# Side-chain swaps in a minibinder against a HicB-like antitoxin

The target was a HicB-like antitoxin of toxin-antitoxin system domain-containing protein.

Target sequence: MRTYLFTVVVEEDPFEDGRMAYHAYCPALKGASTWGYTKEEALKNIREVVEMTLESMKEHEEPIPQEPGVEIFTEPRVAVTV

Starting binder sequence: SNAERAMIASLMKKVFKRLLQDVEEAIEEAKKNGASEEILEELEEVKKEVIEIFEEKYEEFLKSDDPEKVVVRFAKLMGEKRIRMQDAVAAQ

The predicted pose of the binder on its target:
């Protein structure tokens, strides 16, 4: 098992029915996107999507990107063990 | 690349399977709780749409020159269905 840390971007992106929503995504992971009604929900949801993405990458032997060691982060991060 | 496409395909299947499972569990829980026919019909409609979205977007993904764009659009549509499921559950 190994724990990975990824930068998450959260932005406003309403659903097509006009309800406010937040898009959370990981720039380092193609296709790792999710939505939630609140920033907190979107951040919660992105953990599951990142887990799925990392599982898929391992199954297809794609190298999993790693961020540098010790740094001070000013944006949200998600930590996922797989 | 071919490896990237295979990874994205696997991701779409995982997202679909997880949401389908969640909707099926919501339907069973609603039945156990004695939910109205209206709520059960709404949840069944969500299930049908989740399946239709996956079938349509997976086929679109296979043909697309920009598979990442398709998978992001797919994820947004599935997010909308998850919200619809949550609303139905909350309304009972």
């Amino acid at each position: 098992m190994r724990t990975y840390l990824f930068t998450v971007v959260v932005e406003e992106d309403p659903f097509e029915d006009g309800r406010m929503a937040y898009h959370a995504y990981c720039p380092a992971l193609k296709g790792a996107s999710t939505w939630g009604y609140t920033k907190e929900e979107a951040l919660k949801n992105i953990r599951e999507v990142v887990e799925m993405t990392l599982e898929s990458m391992k199954e297809h032997e794609e190298p999993i990107p790693q961020e540098p060691g010790v740094e001070i982060f000013t944006e949200p991060r998600v930590a996922v063990t797989v | 690349s071919n490896a990237e496409r295979a990874m994205i395909a696997s991701l779409m299947k995982k997202v679909f399977k997880r949401l389908l499972q969640d909707v099926e569990e919501a339907i069973e829980e609603a039945k156990k709780n004695g939910a109205s026919e209206e709520i059960l019909e709404e949840l069944e409609e969500v299930k049908k749409e989740v399946i239709e979205i996956f079938e349509e977007k997976y086929e679109e993904f296979l043909k697309s020159d920009d598979p990442e764009k398709v998978v992001v659009r797919f994820a947004k549509l599935m997010g909308e269905k998850r919200i619809r499921m949550q609303d139905a559950v909350a309304a009972q």

All structures and effects on binding were computed rather than measured, and reflect how a structure prediction model judged each interface.

## M7R + L11M + E80D

In the starting binder, the first parent, Met7 and Leu11 on helix 1 together covered the target's Gly31, Met52, Thr53, Ser56, Met57 and Glu62. Glu80 on helix 3 touched target Phe15 and hydrogen-bonded to the Glu16 backbone. With all three swapped, predicted affinity fell sharply, and the design was set aside. No reliable pose emerged. Putting a charge into Met7's contact patch may have been costly, but no single swap could be blamed.

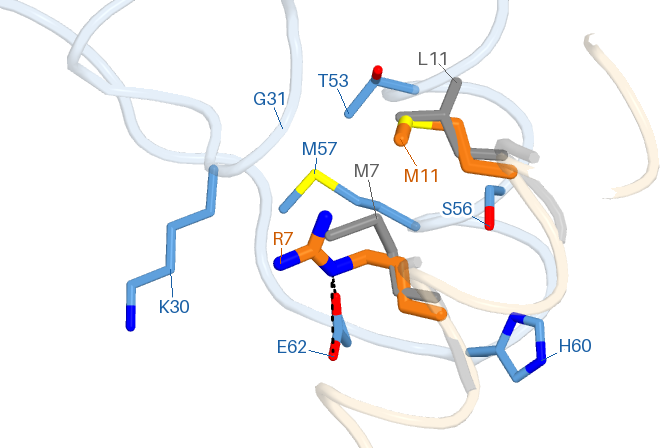
M7R and L11M near target Gly31, Thr53, Ser56 and Met57, with old side chains gray, new ones orange and target residues blue. In every panel, a dashed line is a polar contact in that particular model; the discussion ignores those that don't recur across predictions.

## A3N

Ala3, near the start of the binder's helix 1, only grazed target Glu62. Asparagine here was computed to be favorable, and this design became the parent. Asn3 rested against Glu62, probably helped by its longer reach, and farther away binder Ala75 came into contact with target Ser33.

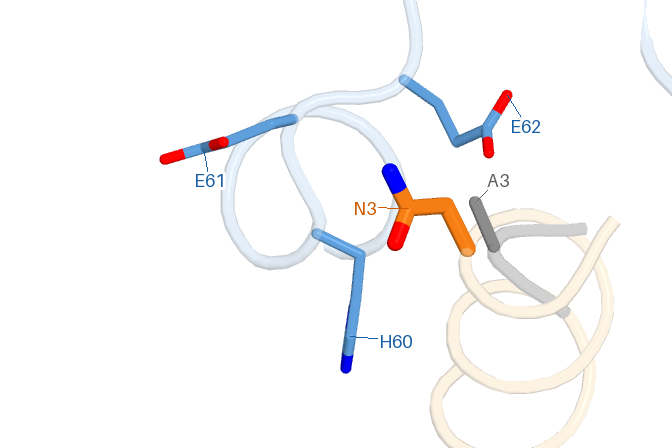
A3N beside target His60, Glu61 and Glu62.

## E4T

Binder Glu4 lay against target Lys30, formed a salt bridge with it, and made a backbone hydrogen bond to target Glu62. Threonine left predicted affinity about the same, so the parent stayed. Thr4 kept both the packing and the backbone bond, suggesting that this salt bridge was dispensable.

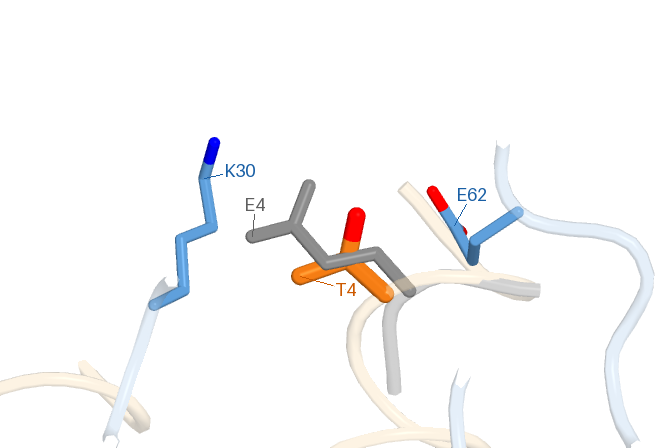
E4T with target Lys30 and Glu62.

## E4D + L11R + K76R

This design shortened binder Glu4, beside target Lys30, and put arginine at Leu11 and Lys76. Leu11 had sat on target Gly31, Met52 and Thr53. Lys76, on helix 3, had paired with target Asp13, hydrogen-bonded to the Pro14 backbone and lain against Phe15 and Trp35. The combination was computed to be strongly unfavorable and was dropped. The binder could not be placed with confidence. Burying a charge at position 11 was a plausible cause, though the swaps were not separated here.

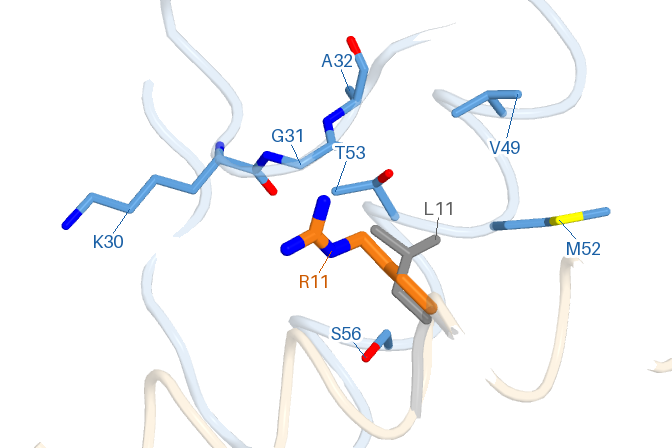
L11R laid onto the parent's pose, near target Gly31, Val49, Met52 and Thr53.

## G79S

Gly79, on the binder's helix 3, made only glancing contact with target Phe15. Predicted affinity rose with serine, and the swap was carried forward. Ser79 hydrogen-bonded to target Thr34 and the backbone of Trp35, and also nestled against that tryptophan. Binder Ile83 gained contact with target Gly36, while binder Glu80 lost its bond to the target's Glu16 backbone. A small hydroxyl side chain seemed well matched to the polar groups available on this target strand.

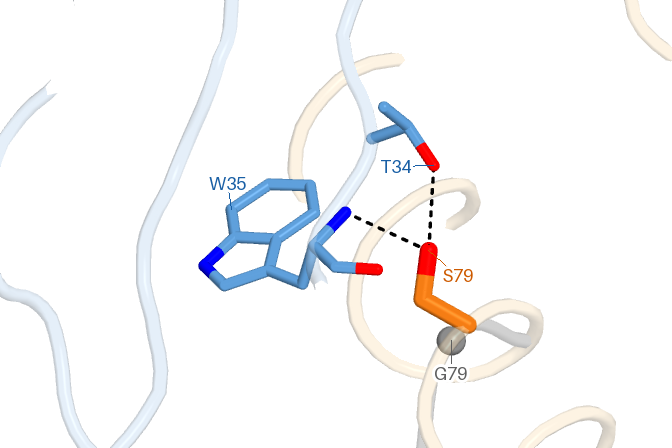
G79S next to target Thr34 and Trp35.

## E68K

Binder Glu68, earlier in helix 3, leaned on target Lys30. Reversing its charge brought a large fall in predicted affinity, so glutamate stayed. Lys68 still touched Lys30, but binder Glu4, Leu11 and Ala75 lost their respective contacts with target Lys30, Gly31 and Ser33. Repulsion between the lysines may have loosened this whole region.

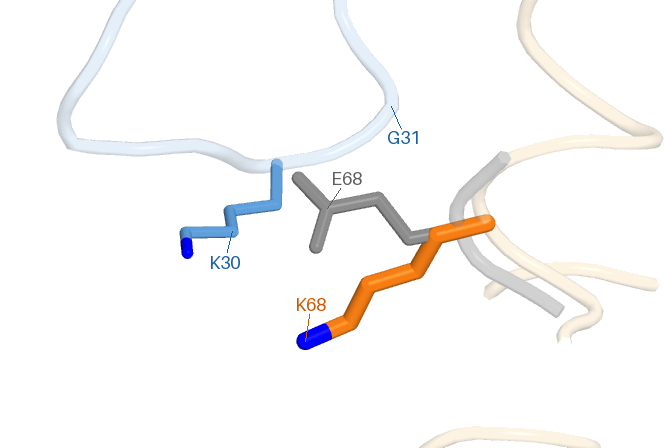
E68K with target Lys30 and Gly31.

## S79F

Phenylalanine replaced binder Ser79, the hydrogen-bond partner of target Thr34 and Trp35. The swap was computed to be unfavorable and was not kept. The ring touched target Phe15, Trp35 and Gly36, and binder Val72 and Ala75 also met Trp35. However, the serine's hydrogen bonds vanished, Ala75 left target Ser33, and binder Ile83 came off Phe15 and Gly36. The new nonpolar contact apparently did not repay those losses.

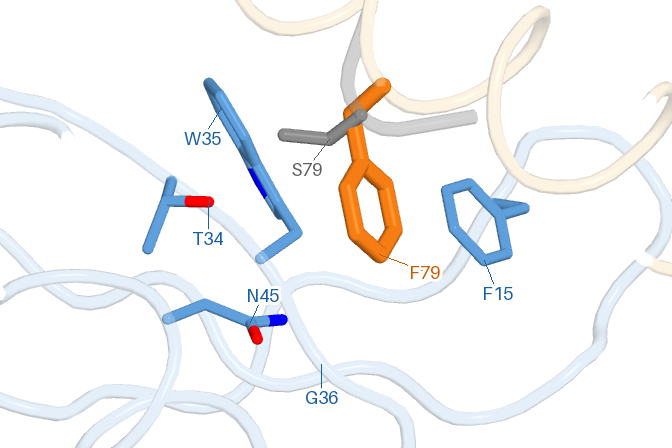
S79F among target Phe15, Thr34, Trp35 and Gly36.

## S79A

Alanine removed just the hydroxyl through which binder Ser79 bonded to target Thr34 and Trp35. Predicted affinity fell, and the parent kept its serine. Ala79 still rested on Trp35 and no other contacts changed, which pointed to the hydrogen bonds as serine's advantage over glycine, alanine and phenylalanine alike.

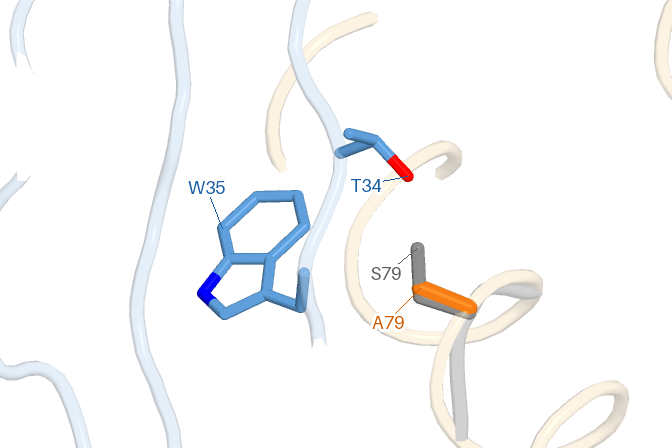
S79A beside target Thr34 and Trp35.

## E68Q

Binder Glu68, against target Lys30, was exchanged for glutamine, which is similar in shape but neutral. This was computed to be highly unfavorable, leaving the parent unchanged. Gln68 still lay on Lys30, although binder Ser10 lost its hydrogen bond to target Ser56. Together with E68K, this suggested that the negative charge mattered, even though this parent showed no salt bridge there.

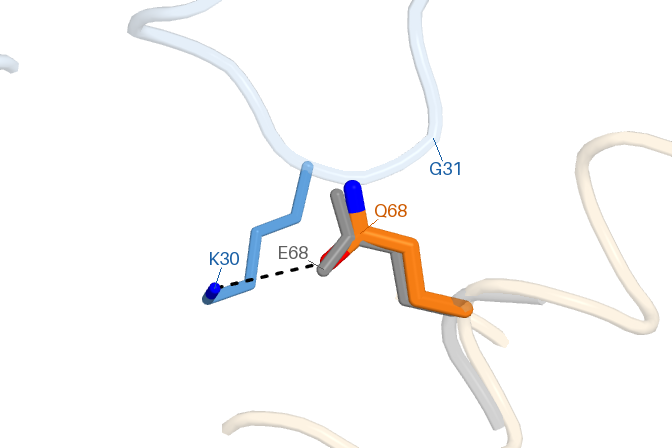
E68Q near target Lys30 and Gly31.

## K76M

Binder Lys76 ran along target Phe15 and Trp35, with its amino group engaging Asp13 and the Pro14 backbone. When methionine took its place, predicted affinity fell steeply and the swap was discarded. There was no trustworthy pose to inspect. Methionine mimics lysine's nonpolar stem but lacks the charged tip, so the polar bonds were probably what was missed.

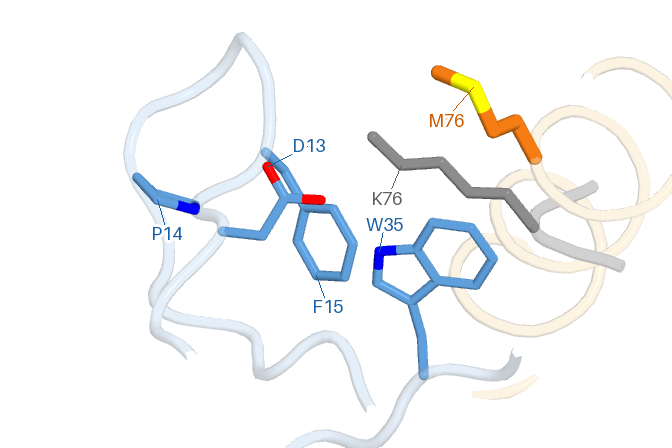
K76M with target Asp13, Pro14, Phe15 and Trp35.

## K14I

On the binder's helix 1, Lys14 stretched across target Met52, Glu55 and Ser56 and formed a salt bridge with Glu59. Isoleucine was computed to be very unfavorable, so lysine remained. Ile14 reached only Met52. Binder Glu4, Ala6 and Met7 also lost interactions, despite some gains along helix 3. A short, branched, neutral side chain probably could neither span this target helix nor complement its acidic surface.

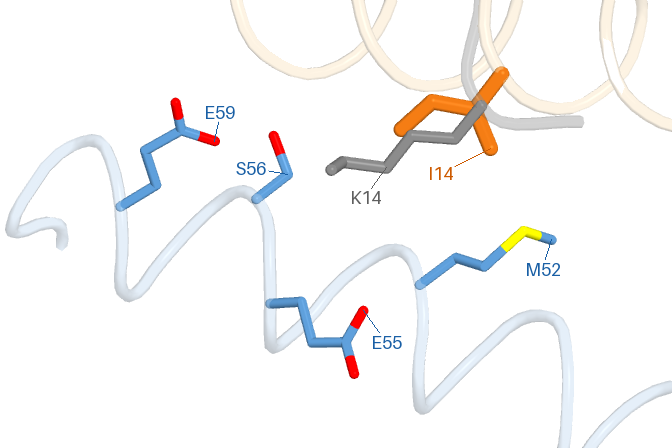
K14I against target Met52, Glu55, Ser56 and Glu59.

## I83G

Ile83, toward the end of the binder's helix 3, covered target Phe15, Gly36 and Tyr37. With glycine, predicted affinity rose, giving a new parent. Gly83 made a backbone hydrogen bond to Tyr37, binder Ser79 reached Phe15, and binder Glu80 regained its bond to the target's Glu16 backbone. Glycine usually costs a helix some stability, but removing bulk here may have let helix 3 settle closer to the target.

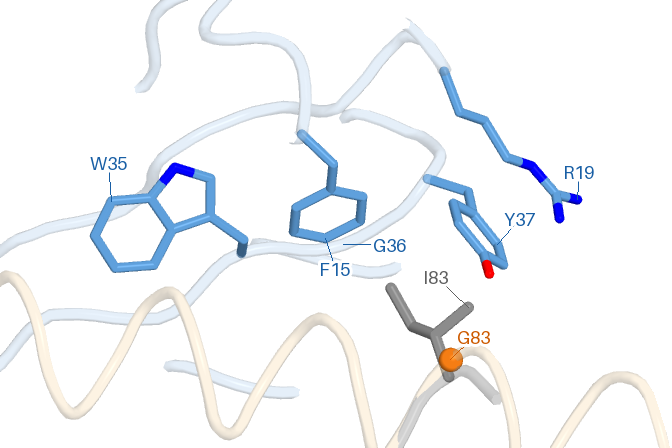
I83G near target Phe15, Gly36 and Tyr37.

## N3R + K76R + E80H

In the parent, Asn3 touched target Glu62, Lys76 occupied its site by target Asp13 and Trp35, and Glu80 met target Phe15 and Glu16. Swapping them together was computed to be strongly unfavorable, and none of the swaps was retained. The pose was too uncertain to interpret. K76R had now appeared in two poorly rated combinations, though neither isolated it.

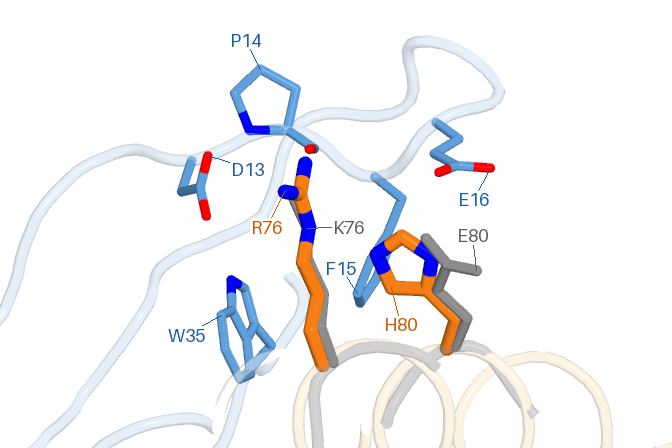
K76R and E80H laid onto the parent's pose, near target Asp13, Phe15, Glu16 and Trp35.

## K76R

Here arginine alone replaced binder Lys76, amid target Asp13, Pro14, Phe15 and Trp35. Predicted affinity fell far below that of the parent, which was kept. No dependable pose was found. Positive charge was evidently not enough, perhaps because the broad guanidinium group could not fit where lysine's compact tip did. This swap could have accounted for the poor showing of both combinations containing it, without clearing their other swaps.

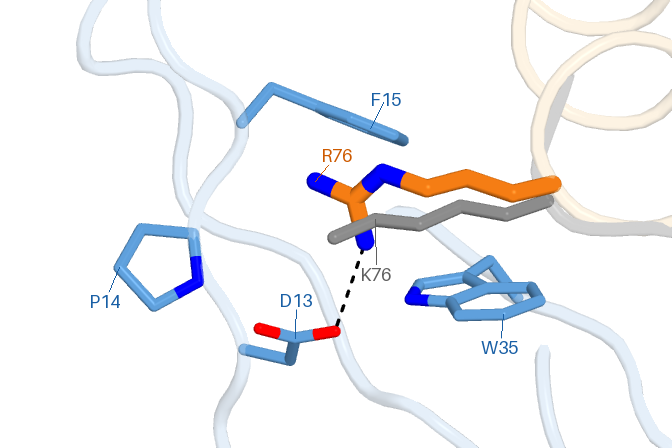
K76R among target Asp13, Pro14, Phe15 and Trp35.

## E4K

Binder Glu4, which touched target Lys30 and made a backbone hydrogen bond to target Glu62, became lysine. A steep fall in predicted affinity followed, and the design was dropped. Lys4 kept the backbone bond but left Lys30. Distant contacts also went, including binder Arg18's salt bridge to target Glu48 and binder Asp87's hydrogen bond to target Tyr37. Since threonine had been tolerated, repulsion from Lys30 was a likelier cause than loss of the acid.

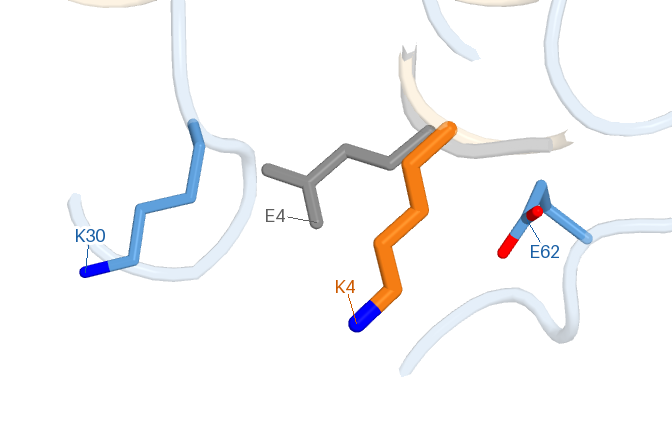
E4K beside target Lys30 and Glu62.

## E68D

Aspartate preserved the charge of binder Glu68, next to target Lys30, while shortening it by one methylene. The swap was computed to be very unfavorable, and the parent stood. Asp68 made no consistent contact with the target. Taken with lysine and glutamine, it implied that this position needed both negative charge and glutamate's reach.

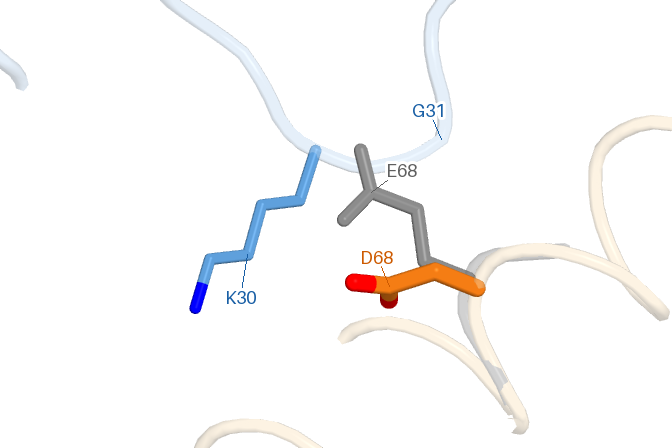
E68D with target Lys30 and Gly31.

## S1N + I8L + D22K

Ser1, at the binder's N terminus, hydrogen-bonded to target Glu62, whereas Ile8 and Asp22 on helix 1 had no lasting target contact. Predicted affinity rose with the three swaps, and all were kept. Asn1 only brushed Glu62, but Leu8 settled against target Lys30 and Lys22 formed a salt bridge with target Glu48. Binder Val15 also met target Met52, and binder Glu68 hydrogen-bonded to the target's Gly31 backbone. The added packing and the new charge pair were both plausible contributors, but neither was tested alone.

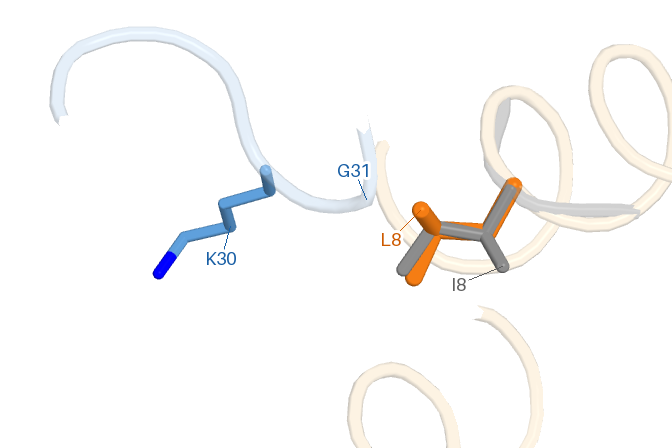
I8L near target Lys30 and Gly31.

## K76I

Isoleucine was placed at binder Lys76, which still bonded to target Asp13 and Pro14 and lay against Phe15 and Trp35. It was computed to be highly unfavorable and was not adopted. The pose could not be resolved with confidence. As with methionine and arginine, the likely problem was the loss of a slender side chain ending in a compact positive charge.

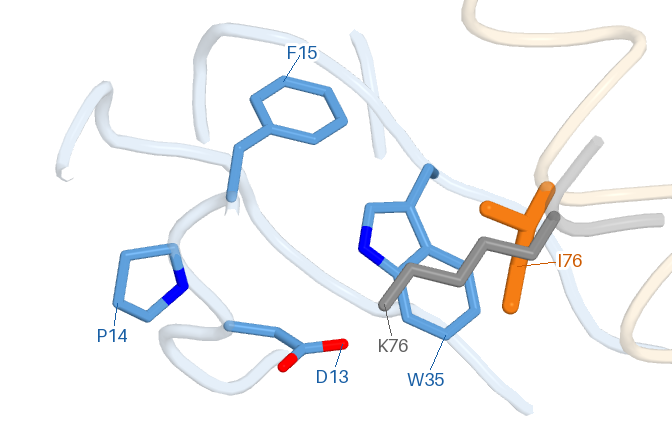
K76I with target Asp13, Pro14, Phe15 and Trp35.

## S1N + A3N + I8L + D22K + G79S + I83G

The best design overall carried these six swaps. Its interface was modelled with confidence, and its predicted affinity was far above that of the starting binder.

Final binder sequence: NNNERAMLASLMKKVFKRLLQKVEEAIEEAKKNGASEEILEELEEVKKEVIEIFEEKYEEFLKSDDPEKVVVRFAKLMSEKRGRMQDAVAAQ

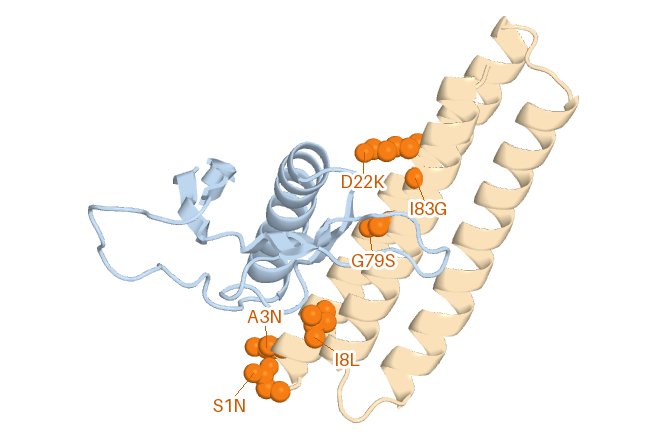
The whole final complex, with the target pale blue, the binder pale orange and side chains that differ from the start as orange spheres.

## What the target wanted from a binder

On binder helix 3, the predictions strongly favored lysine at 76, bonding to target Asp13 and Pro14 beside Phe15 and Trp35, and glutamate at 68, reaching target Lys30. Against the target strand from Thr34 to Tyr37, they favored small residues able to hydrogen-bond: serine at 79 through its hydroxyl, and glycine at 83 through its backbone.

On binder helix 1, they favored lysine at 14, facing target Glu59, and asparagine over alanine at 3. Leu8 and Lys22 were supported only as a group with Asn1. Binder Met7 and Leu11 supplied nonpolar packing against the target helix from Met52 to Met57, although neither was varied alone.

The predictions argued against positive charge at binder positions 4 and 68, a neutral or shorter residue at 68, isoleucine at 14, and loss of the hydroxyl at 79. They also disfavored every replacement tried for Lys76, even arginine.